Fitting a minibinder to mitochondrial cardiolipin hydrolase

This site on mitochondrial cardiolipin hydrolase mixes acidic, basic and nonpolar side chains at close quarters, so a binder residue that suits one neighbour may repel the next. Our binder is a helical protein of 64 residues.

Target sequence: MGACLSIAGPLPQQRALFFPDRAMPCRQALKGQPCRRKHCTYEHDASRSSLMQLLAVIGDATTTLDVCVFTITCNELADAIIAAAKRKVRVRVITDDIQATSQGSDVSELARTPGVTLRTDHQKEAHMHHKFALVDGTTLVNGSFNWTRAAVLTNYENVAITSGAPGLIGEYTREFERLWRAGSDSKIRP

Starting binder: MSEYERFTRRVRAELRGDPRRLRRYRRLVRRVARLRPGTRAYKRADYRLEDFEVEYYMEKRRAQ

The predicted pose of the binder on its target:
Amino acid sequence: MGACLSIAGPLPQQRALFFPDRAMPCRQALKGQPCRRKHCTYEHDASRSSLMQLLAVIGDATTTLDVCVFTITCNELADAIIAAAKRKVRVRVITDDIQATSQGSDVSELARTPGVTLRTDHQKEAHMHHKFALVDGTTLVNGSFNWTRAAVLTNYENVAITSGAPGLIGEYTREFERLWRAGSDSKIRP
Amino acid sequence: MSEYERFTRRVRAELRGDPRRLRRYRRLVRRVARLRPGTRAYKRADYRLEDFEVEYYMEKRRAQ
Repeated sequence: MGACLSIAGPLPQQRALFFPDRAMPCRQALKGQPCRRKHCTYEHDASRSSLMQLLAVIGDATTTLDVCVFTITCNELADAIIAAAKRKVRVRVITDDIQATSQGSDVSELARTPGVTLRTDHQKEAHMHHKFALVDGTTLVNGSFNWTRAAVLTNYENVAITSGAPGLIGEYTREFERLWRAGSDSKIRP
Repeated sequence: MSEYERFTRRVRAELRGDPRRLRRYRRLVRRVARLRPGTRAYKRADYRLEDFEVEYYMEKRRAQ
């Protein structure tokens, strides 16, 4: 903190999550409900689940949730986005136009969810391939991880979670806003 | 091709040596395909499909 020591504030907090997880989270555990299985093979311990830790970060949203991801097919992540909207968090989603209209995409449900605004890119020969989210404009989630169950279950993926870094987070905020203005549900001229 | 389509094709290919499981998986995929996204029926069917995929990959990892 050489020249910046006179500007008080916490150091950036950073951590990493890695996939694949050994098991998906138990859905009852995610709801805070008792699991009825005597010997459940699903995960109950957040310290052993990268997905549970990511869901907790999204669940911490109180004001805004901006999601810019290639595709969403992981039901648990889609449900976390919906839950944020139910809490009256301002939710914006940017996703790839081809992925958004395909079978198995959670995007149709998200687009119909009150409190969620969704846009897609219109690039015909290139994909919007980002995988990042901004929680309350102060926490950045980024990495290799598509928000898909394939990525959770089978892929070697990384996710970085960064807070307390306003320079970096500001750059991602500007990128999100740039893509939001360019999105398909606004009238964008070629 | 979507990530969903790519993944379901991968699972089907991996199940080629197990006709019973392949038939069950195909039925689950078809059920989701016939339902309207955003409905409760769609969500239940998609979670059942996910359960199959989860159990398959957890079993596969234990065998390795």

All structures and binding outcomes here come from a model, not from measurement. Each step makes substitutions in the template, the best binder so far, and they carry forward only where a new template is announced.

Step 1. Is it true that M1S with E50R would leave binding unaffected?

Result: No, predicted binding drops sharply. Binder Glu50, in the third helix, forms a salt bridge with target Arg27, hydrogen-bonds to Asn75 and rests against Met24. Arginine pairs with target Glu76 but gives up those contacts. Position 1 hardly reaches the target, so this trade is the likelier cause.

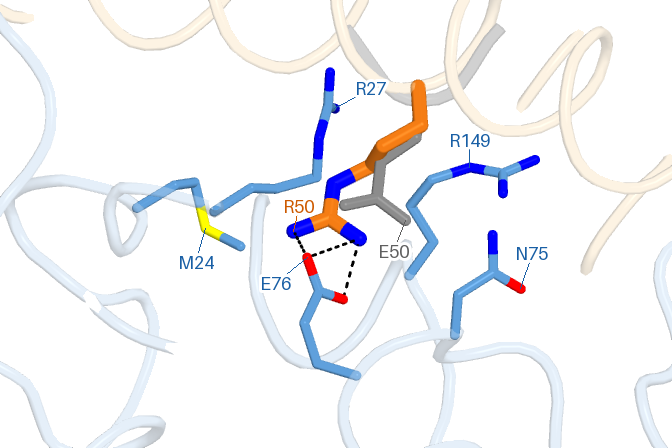
E50R, with the old side chain gray, the new one orange, and target residues including Arg27, Asn75 and Glu76 blue. Throughout, dashed lines are the polar contacts of just the one model drawn; a bond that most other predictions lack is treated as absent in the text.

Step 2. Is the Y4N, Y47T, E53M variant a poorer binder than the template?

Result: Yes, it is predicted to be poorer. Binder Asn4 exchanges packing against target Gln103 and Gly104 for a hydrogen bond to the Gln103 backbone. Binder Thr47 only grazes target Arg27 and Asn75 and loses the bond to Asp79, while binder Met53 cannot keep the salt bridge to target Arg149. Any of these losses could matter.

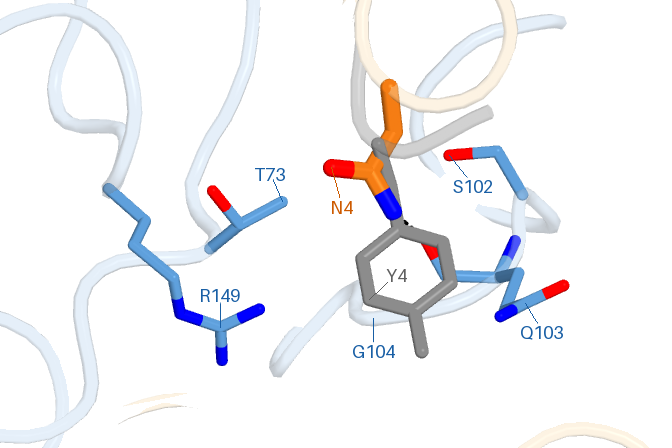
Y4N beside target Gln103 and Gly104.

Step 3. Is binding preserved, improved or reduced following D46W and M58L?

Result: Greatly reduced, in the model. Binder Trp46 still hydrogen-bonds to target Asn75 and adds packing, but loses aspartate's salt bridge to Arg149. A bulky ring may suit this polar spot poorly. At binder position 58, leucine keeps contact with target Ala23 but lets go of Thr41.

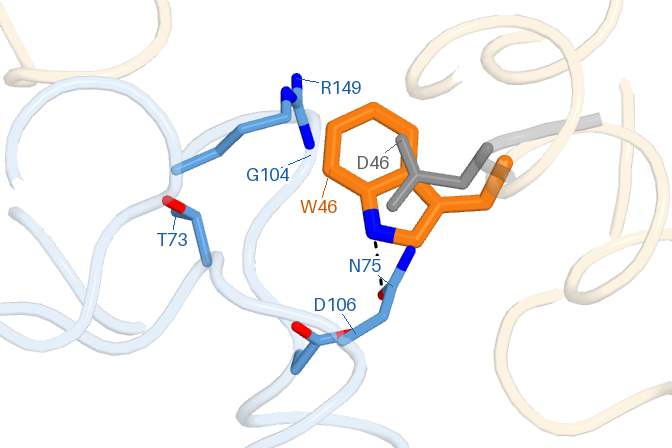
D46W among target Asn75, Gly104, Asp106 and Arg149.

Step 4. Could E3R with K43Y strengthen binding?

Result: No, predicted binding is far weaker. In the template, binder Glu3 sits against target Thr71 and Thr148, and binder Lys43 forms salt bridges with target Asp79 and Glu109. Tyrosine has no charge to offer those acids, but the variant cannot be placed reliably, so its contacts are unknown.

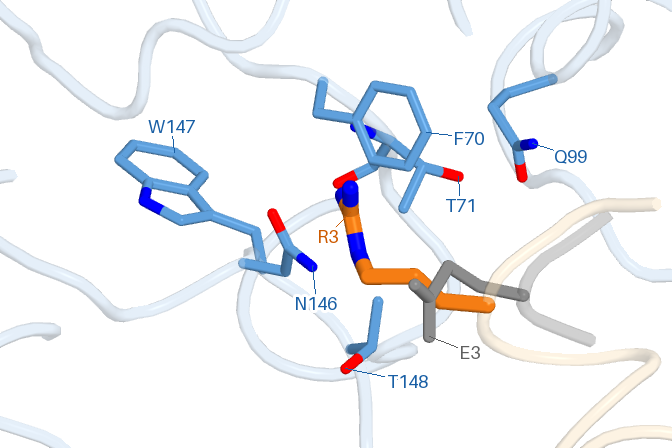
E3R, laid onto the template's pose, near target Thr71, Gln99 and Thr148.

Step 5. What verdict would you give Y4R with E50L?

Result: Unfavourable; computed binding goes down. Binder Arg4 bonds to the target's Gly104 backbone but brings positive charge near Arg149. Binder Leu50 keeps the packing against target Met24 and Arg149 while losing the polar links to Arg27 and Asn75, which suggests that packing alone is not enough there.

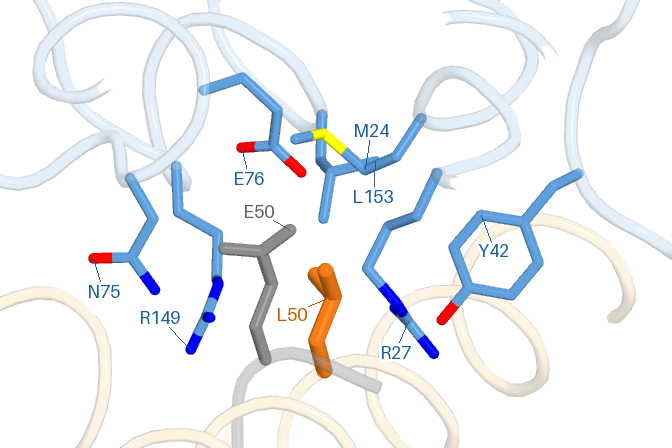
E50L with target Met24, Arg27, Asn75 and Arg149.

Step 6. Would you class E3F with L49F as affinity-enhancing, affinity-reducing or neutral?

Result: Affinity-reducing, by prediction. Binder Phe3 loses glutamate's seat against target Thr71 and Thr148, and binder position 49 only brushes target Arg149 with either side chain. The binder shifts, its first helix shedding contacts as its Pro37 settles against target Glu109 and Arg112.

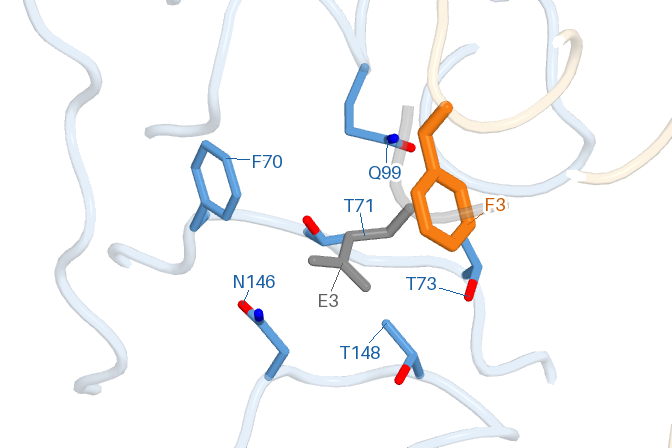
E3F near target Thr71, Gln99 and Thr148.

Step 7. Is it true that M58R with R61W would leave binding unchanged?

Result: No, predicted binding rises, and this becomes the template. Both positions lie late in the binder's third helix. Where methionine only packed, Arg58 adds a hydrogen bond to the target's Thr41 backbone. Trp61 gives up arginine's bonds to the backbone of target Asp21 and Arg22, keeps one to Leu153 and lies against Pro20. Either substitution could supply the gain.

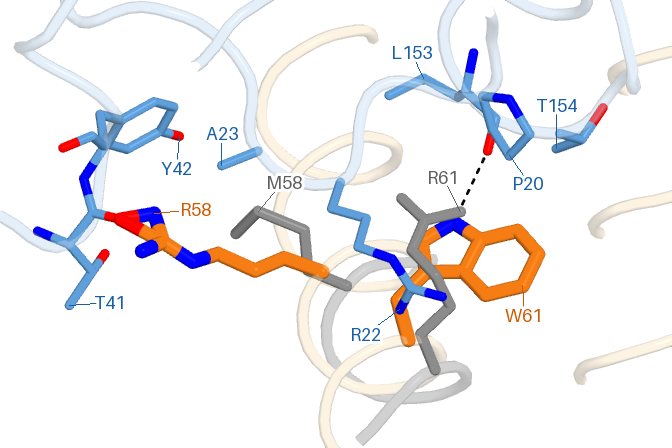
M58R and R61W with target Pro20, Thr41 and Leu153.

Step 8. Does the Y47E, W61R variant bind more poorly than the template?

Result: Yes, it is modelled as a poorer binder. Binder Glu47 gains a salt bridge to target Arg27 but loses tyrosine's contacts with Asn75 and Asp79. Binder Arg61 touches target Pro20 without bonding to Leu153. The new charge pair apparently fails to make up for the losses.

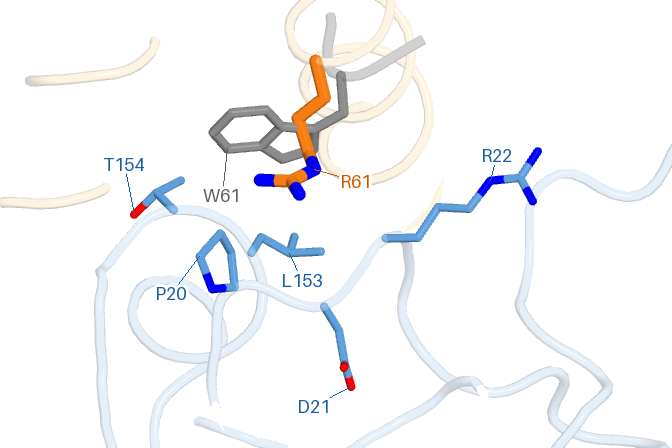
W61R beside target Pro20 and Leu153.

Step 9. Do E50D and V54A preserve, improve or reduce binding?

Result: They reduce predicted binding. Both shorten a binder side chain. Asp50 pairs with target Arg149 instead of Arg27 and remains near the like charge of Glu76. Ala54 retains target Met24 but loses valine's contacts with target Tyr42 and Leu153, plausibly leaving a nonpolar patch underfilled.

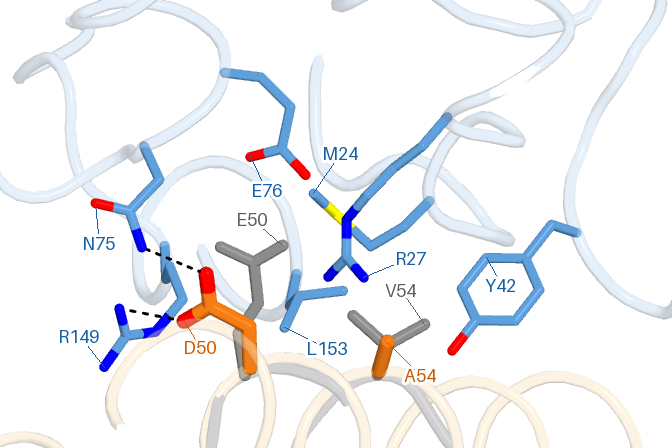
E50D and V54A with target Met24, Arg27, Arg149 and Leu153.

Step 10. Could Y47W with E50Q boost binding?

Result: Yes, a boost is predicted, and both enter the new template. Binder Trp47 loses the hydrogen bond to target Asp79 but spreads across Arg27, Asn75 and Glu76. Binder Gln50 gives up the salt bridge to target Arg27, yet bonds to Glu76 and to both backbone and side chain of Asn75. An amide can donate hydrogen bonds where a carboxylate cannot, so repulsion probably becomes attraction, though the two substitutions are not tested apart.

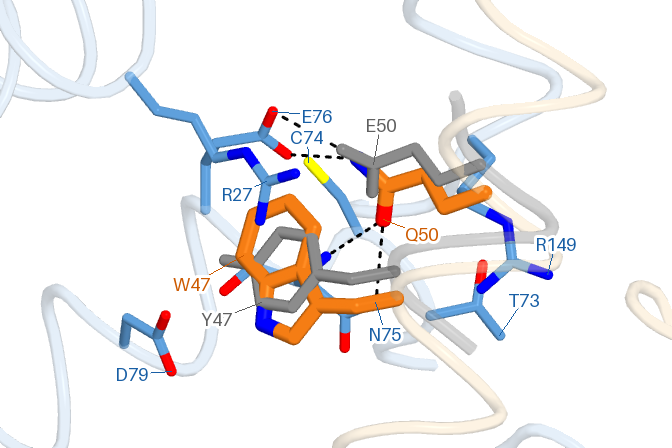
Y47W and E50Q with target Arg27, Asn75, Glu76 and Asp79.

Step 11. What is your verdict on R9A, V29A and D46N?

Result: Neutral; predicted binding is about flat, and the template stays. Binder positions 9 and 29 have little or no target contact. Binder Asn46 replaces the salt bridge to target Arg149 and the repulsion from Asp106 with hydrogen bonds to both, changes that may roughly cancel.

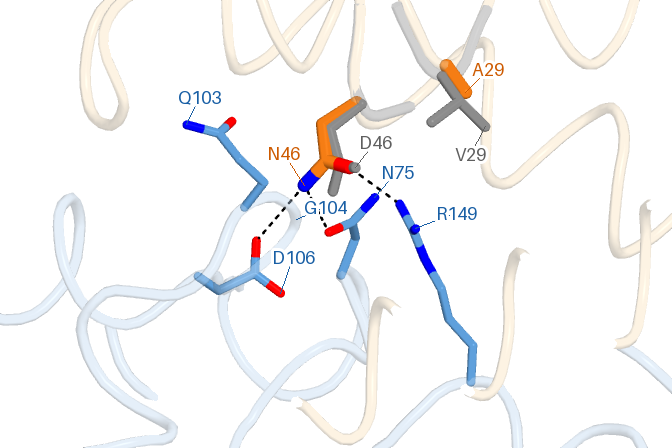
D46N and V29A with target Asn75, Gln103, Asp106 and Arg149.

Step 12. Is the T39Y, R58W variant affinity-enhancing, affinity-reducing or neutral?

Result: Affinity-reducing, as computed. Tyr39, in a binder loop, makes fuller contact with target Arg112. Binder Trp58, however, lies against target Arg22, abandoning arginine's hydrogen bonds to Thr41 and its packing against target Tyr42. That loss seems the likelier cause.

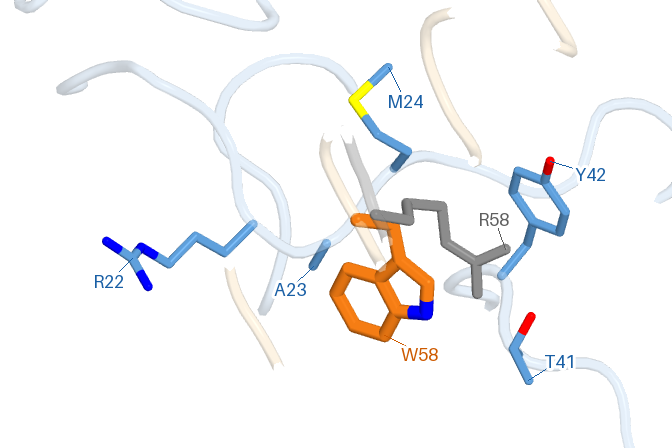
R58W near target Arg22, Thr41 and Tyr42.

Step 13. Would F7L with R58Q leave binding unaffected?

Result: No, binding is expected to drop. Binder Leu7 touches target Arg149 and Ala150 just as phenylalanine does, so its contacts explain little. Binder Gln58 rests against target Met24 and Tyr42 without bonding to Thr41, and binder Glu55 loses its hydrogen bond to that tyrosine.

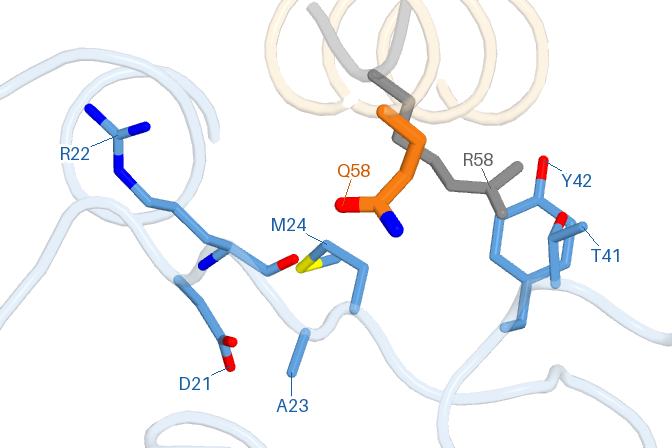
R58Q with target Met24, Thr41 and Tyr42.

Step 14. Is the S2T, Y4M, D46N variant a poorer binder than the template?

Result: No, it is predicted to be better and becomes the template. Binder Thr2 nestles against target Gln99 and Ser102, which serine only skims. Binder Met4 contacts target Thr73 and Arg149 instead of Gln103 and Gly104. Binder Asn46 again bonds to target Asn75, Asp106 and Arg149, and now also to the Gly104 backbone. Because D46N belongs to the neutral variant of step 11, positions 2 and 4 may contribute, alone or together with it.

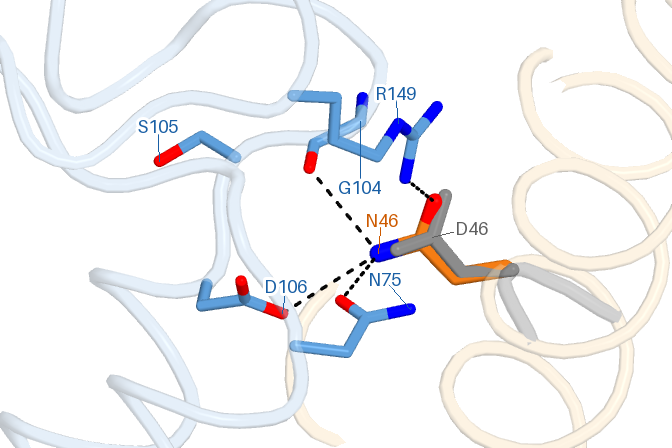
D46N among target Asn75, Gly104, Asp106 and Arg149.

Step 15. Is binding preserved, improved or reduced after T2S, W47Y and R58N?

Result: Predicted binding is much reduced. Binder Ser2 slackens its contact with target Gln99 and Ser102, and binder Tyr47 regains the bond to target Asp79 but leaves Glu76. The short binder Asn58 bonds to the target's Met24 backbone instead of Thr41. The losses may add up across the interface.

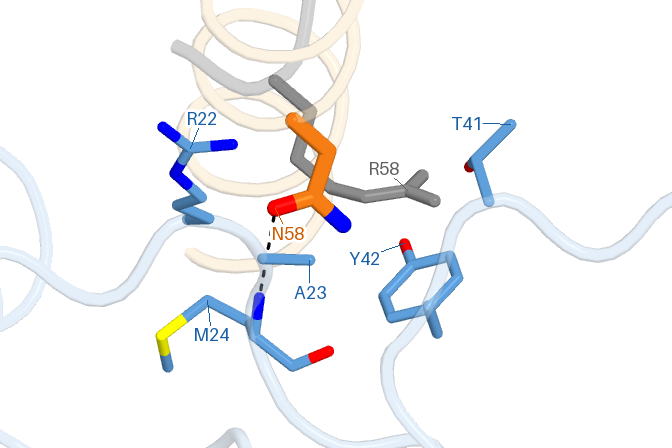
R58N near target Ala23, Met24 and Thr41.

Step 16. Could E3A, K43E and Q50R tighten binding?

Result: No, modelled binding falls steeply. Binder Ala3 keeps only its backbone bond to target Gln99, losing Thr71, Asn146 and Thr148. Binder Glu43 forfeits lysine's salt bridges and puts negative charge near target Asp106 and Glu109. Binder Arg50, as in step 1, pairs with target Glu76 but loses Asn75.

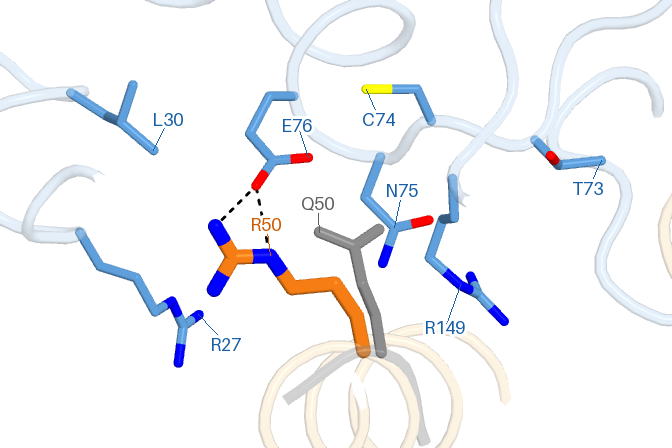
Q50R beside target Asn75, Glu76 and Arg149.

Step 17. How would you judge P37T with W47Y?

Result: Unfavourable; predicted binding goes down. In the binder's loop, Thr37 bonds to target Ser108 in place of proline's backbone bond to Arg112. Binder Tyr47 again trades packing against target Glu76 for a bond to Asp79, hinting that broad ring contact is worth more here.

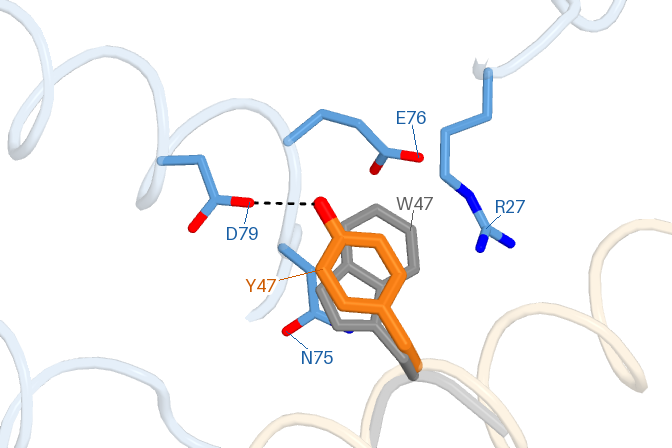
W47Y with target Arg27, Asn75, Glu76 and Asp79.

Step 18. Would you call W47E with R58Q affinity-enhancing, affinity-reducing or neutral?

Result: Strongly affinity-reducing, in the prediction. Binder Glu47 loses all of tryptophan's packing and sits near the like charge of target Asp79. Binder Gln58 reaches the backbone of target Met24 and Thr41 but no longer rests against target Thr41 or Tyr42. Both changes plausibly hurt.

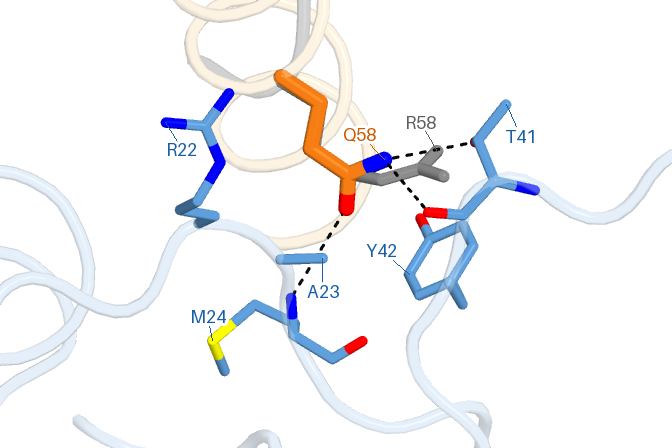
R58Q beside target Ala23, Met24, Thr41 and Tyr42.

The best design is the template from step 14, which carries S2T, Y4M, D46N, Y47W, E50Q, M58R and R61W. It is predicted to bind far better than the start, and its interface is modelled with confidence.

Final binder: MTEMERFTRRVRAELRGDPRRLRRYRRLVRRVARLRPGTRAYKRANWRLQDFEVEYYREKWRAQ

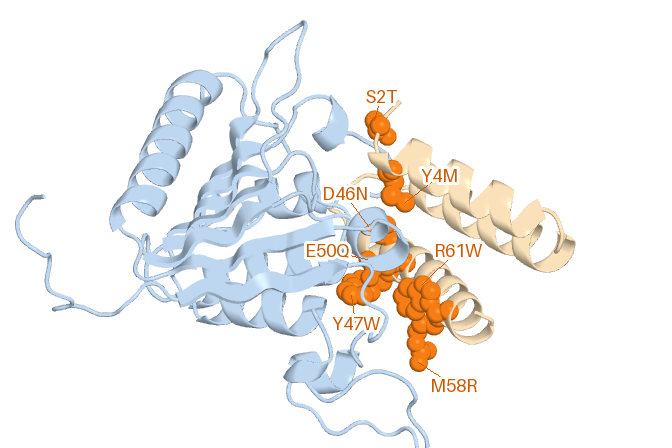
The final complex, with the target pale blue, the binder pale orange and side chains that differ from the start as orange spheres.

What, then, does this target want? The substitutions come in groups, so each preference is an inference. Along the binder's third helix, the predictions favour neutral amides at 46 and 50, which hydrogen-bond around target Asn75 without repelling Asp106 or Glu76. They favour tryptophan at 47, lysine at 43 facing target Asp79 and Glu109, and valine at 54 against target Met24 and Leu153. Farther along, they favour arginine at 58 reaching target Thr41 and tryptophan at 61 against target Leu153. Near the binder's amino terminus, Thr2 and Met4 supply packing while Glu3 bonds to target Asn146 and Thr148.

The predictions argue against arginine, leucine or aspartate at binder position 50, tryptophan at 46, small or acidic side chains at 47, and the replacements tried for Glu3, Lys43 and Arg58. On this mixed surface, they favour side chains that suit several neighbours at once over those that gain a salt bridge at the cost of the surrounding contacts.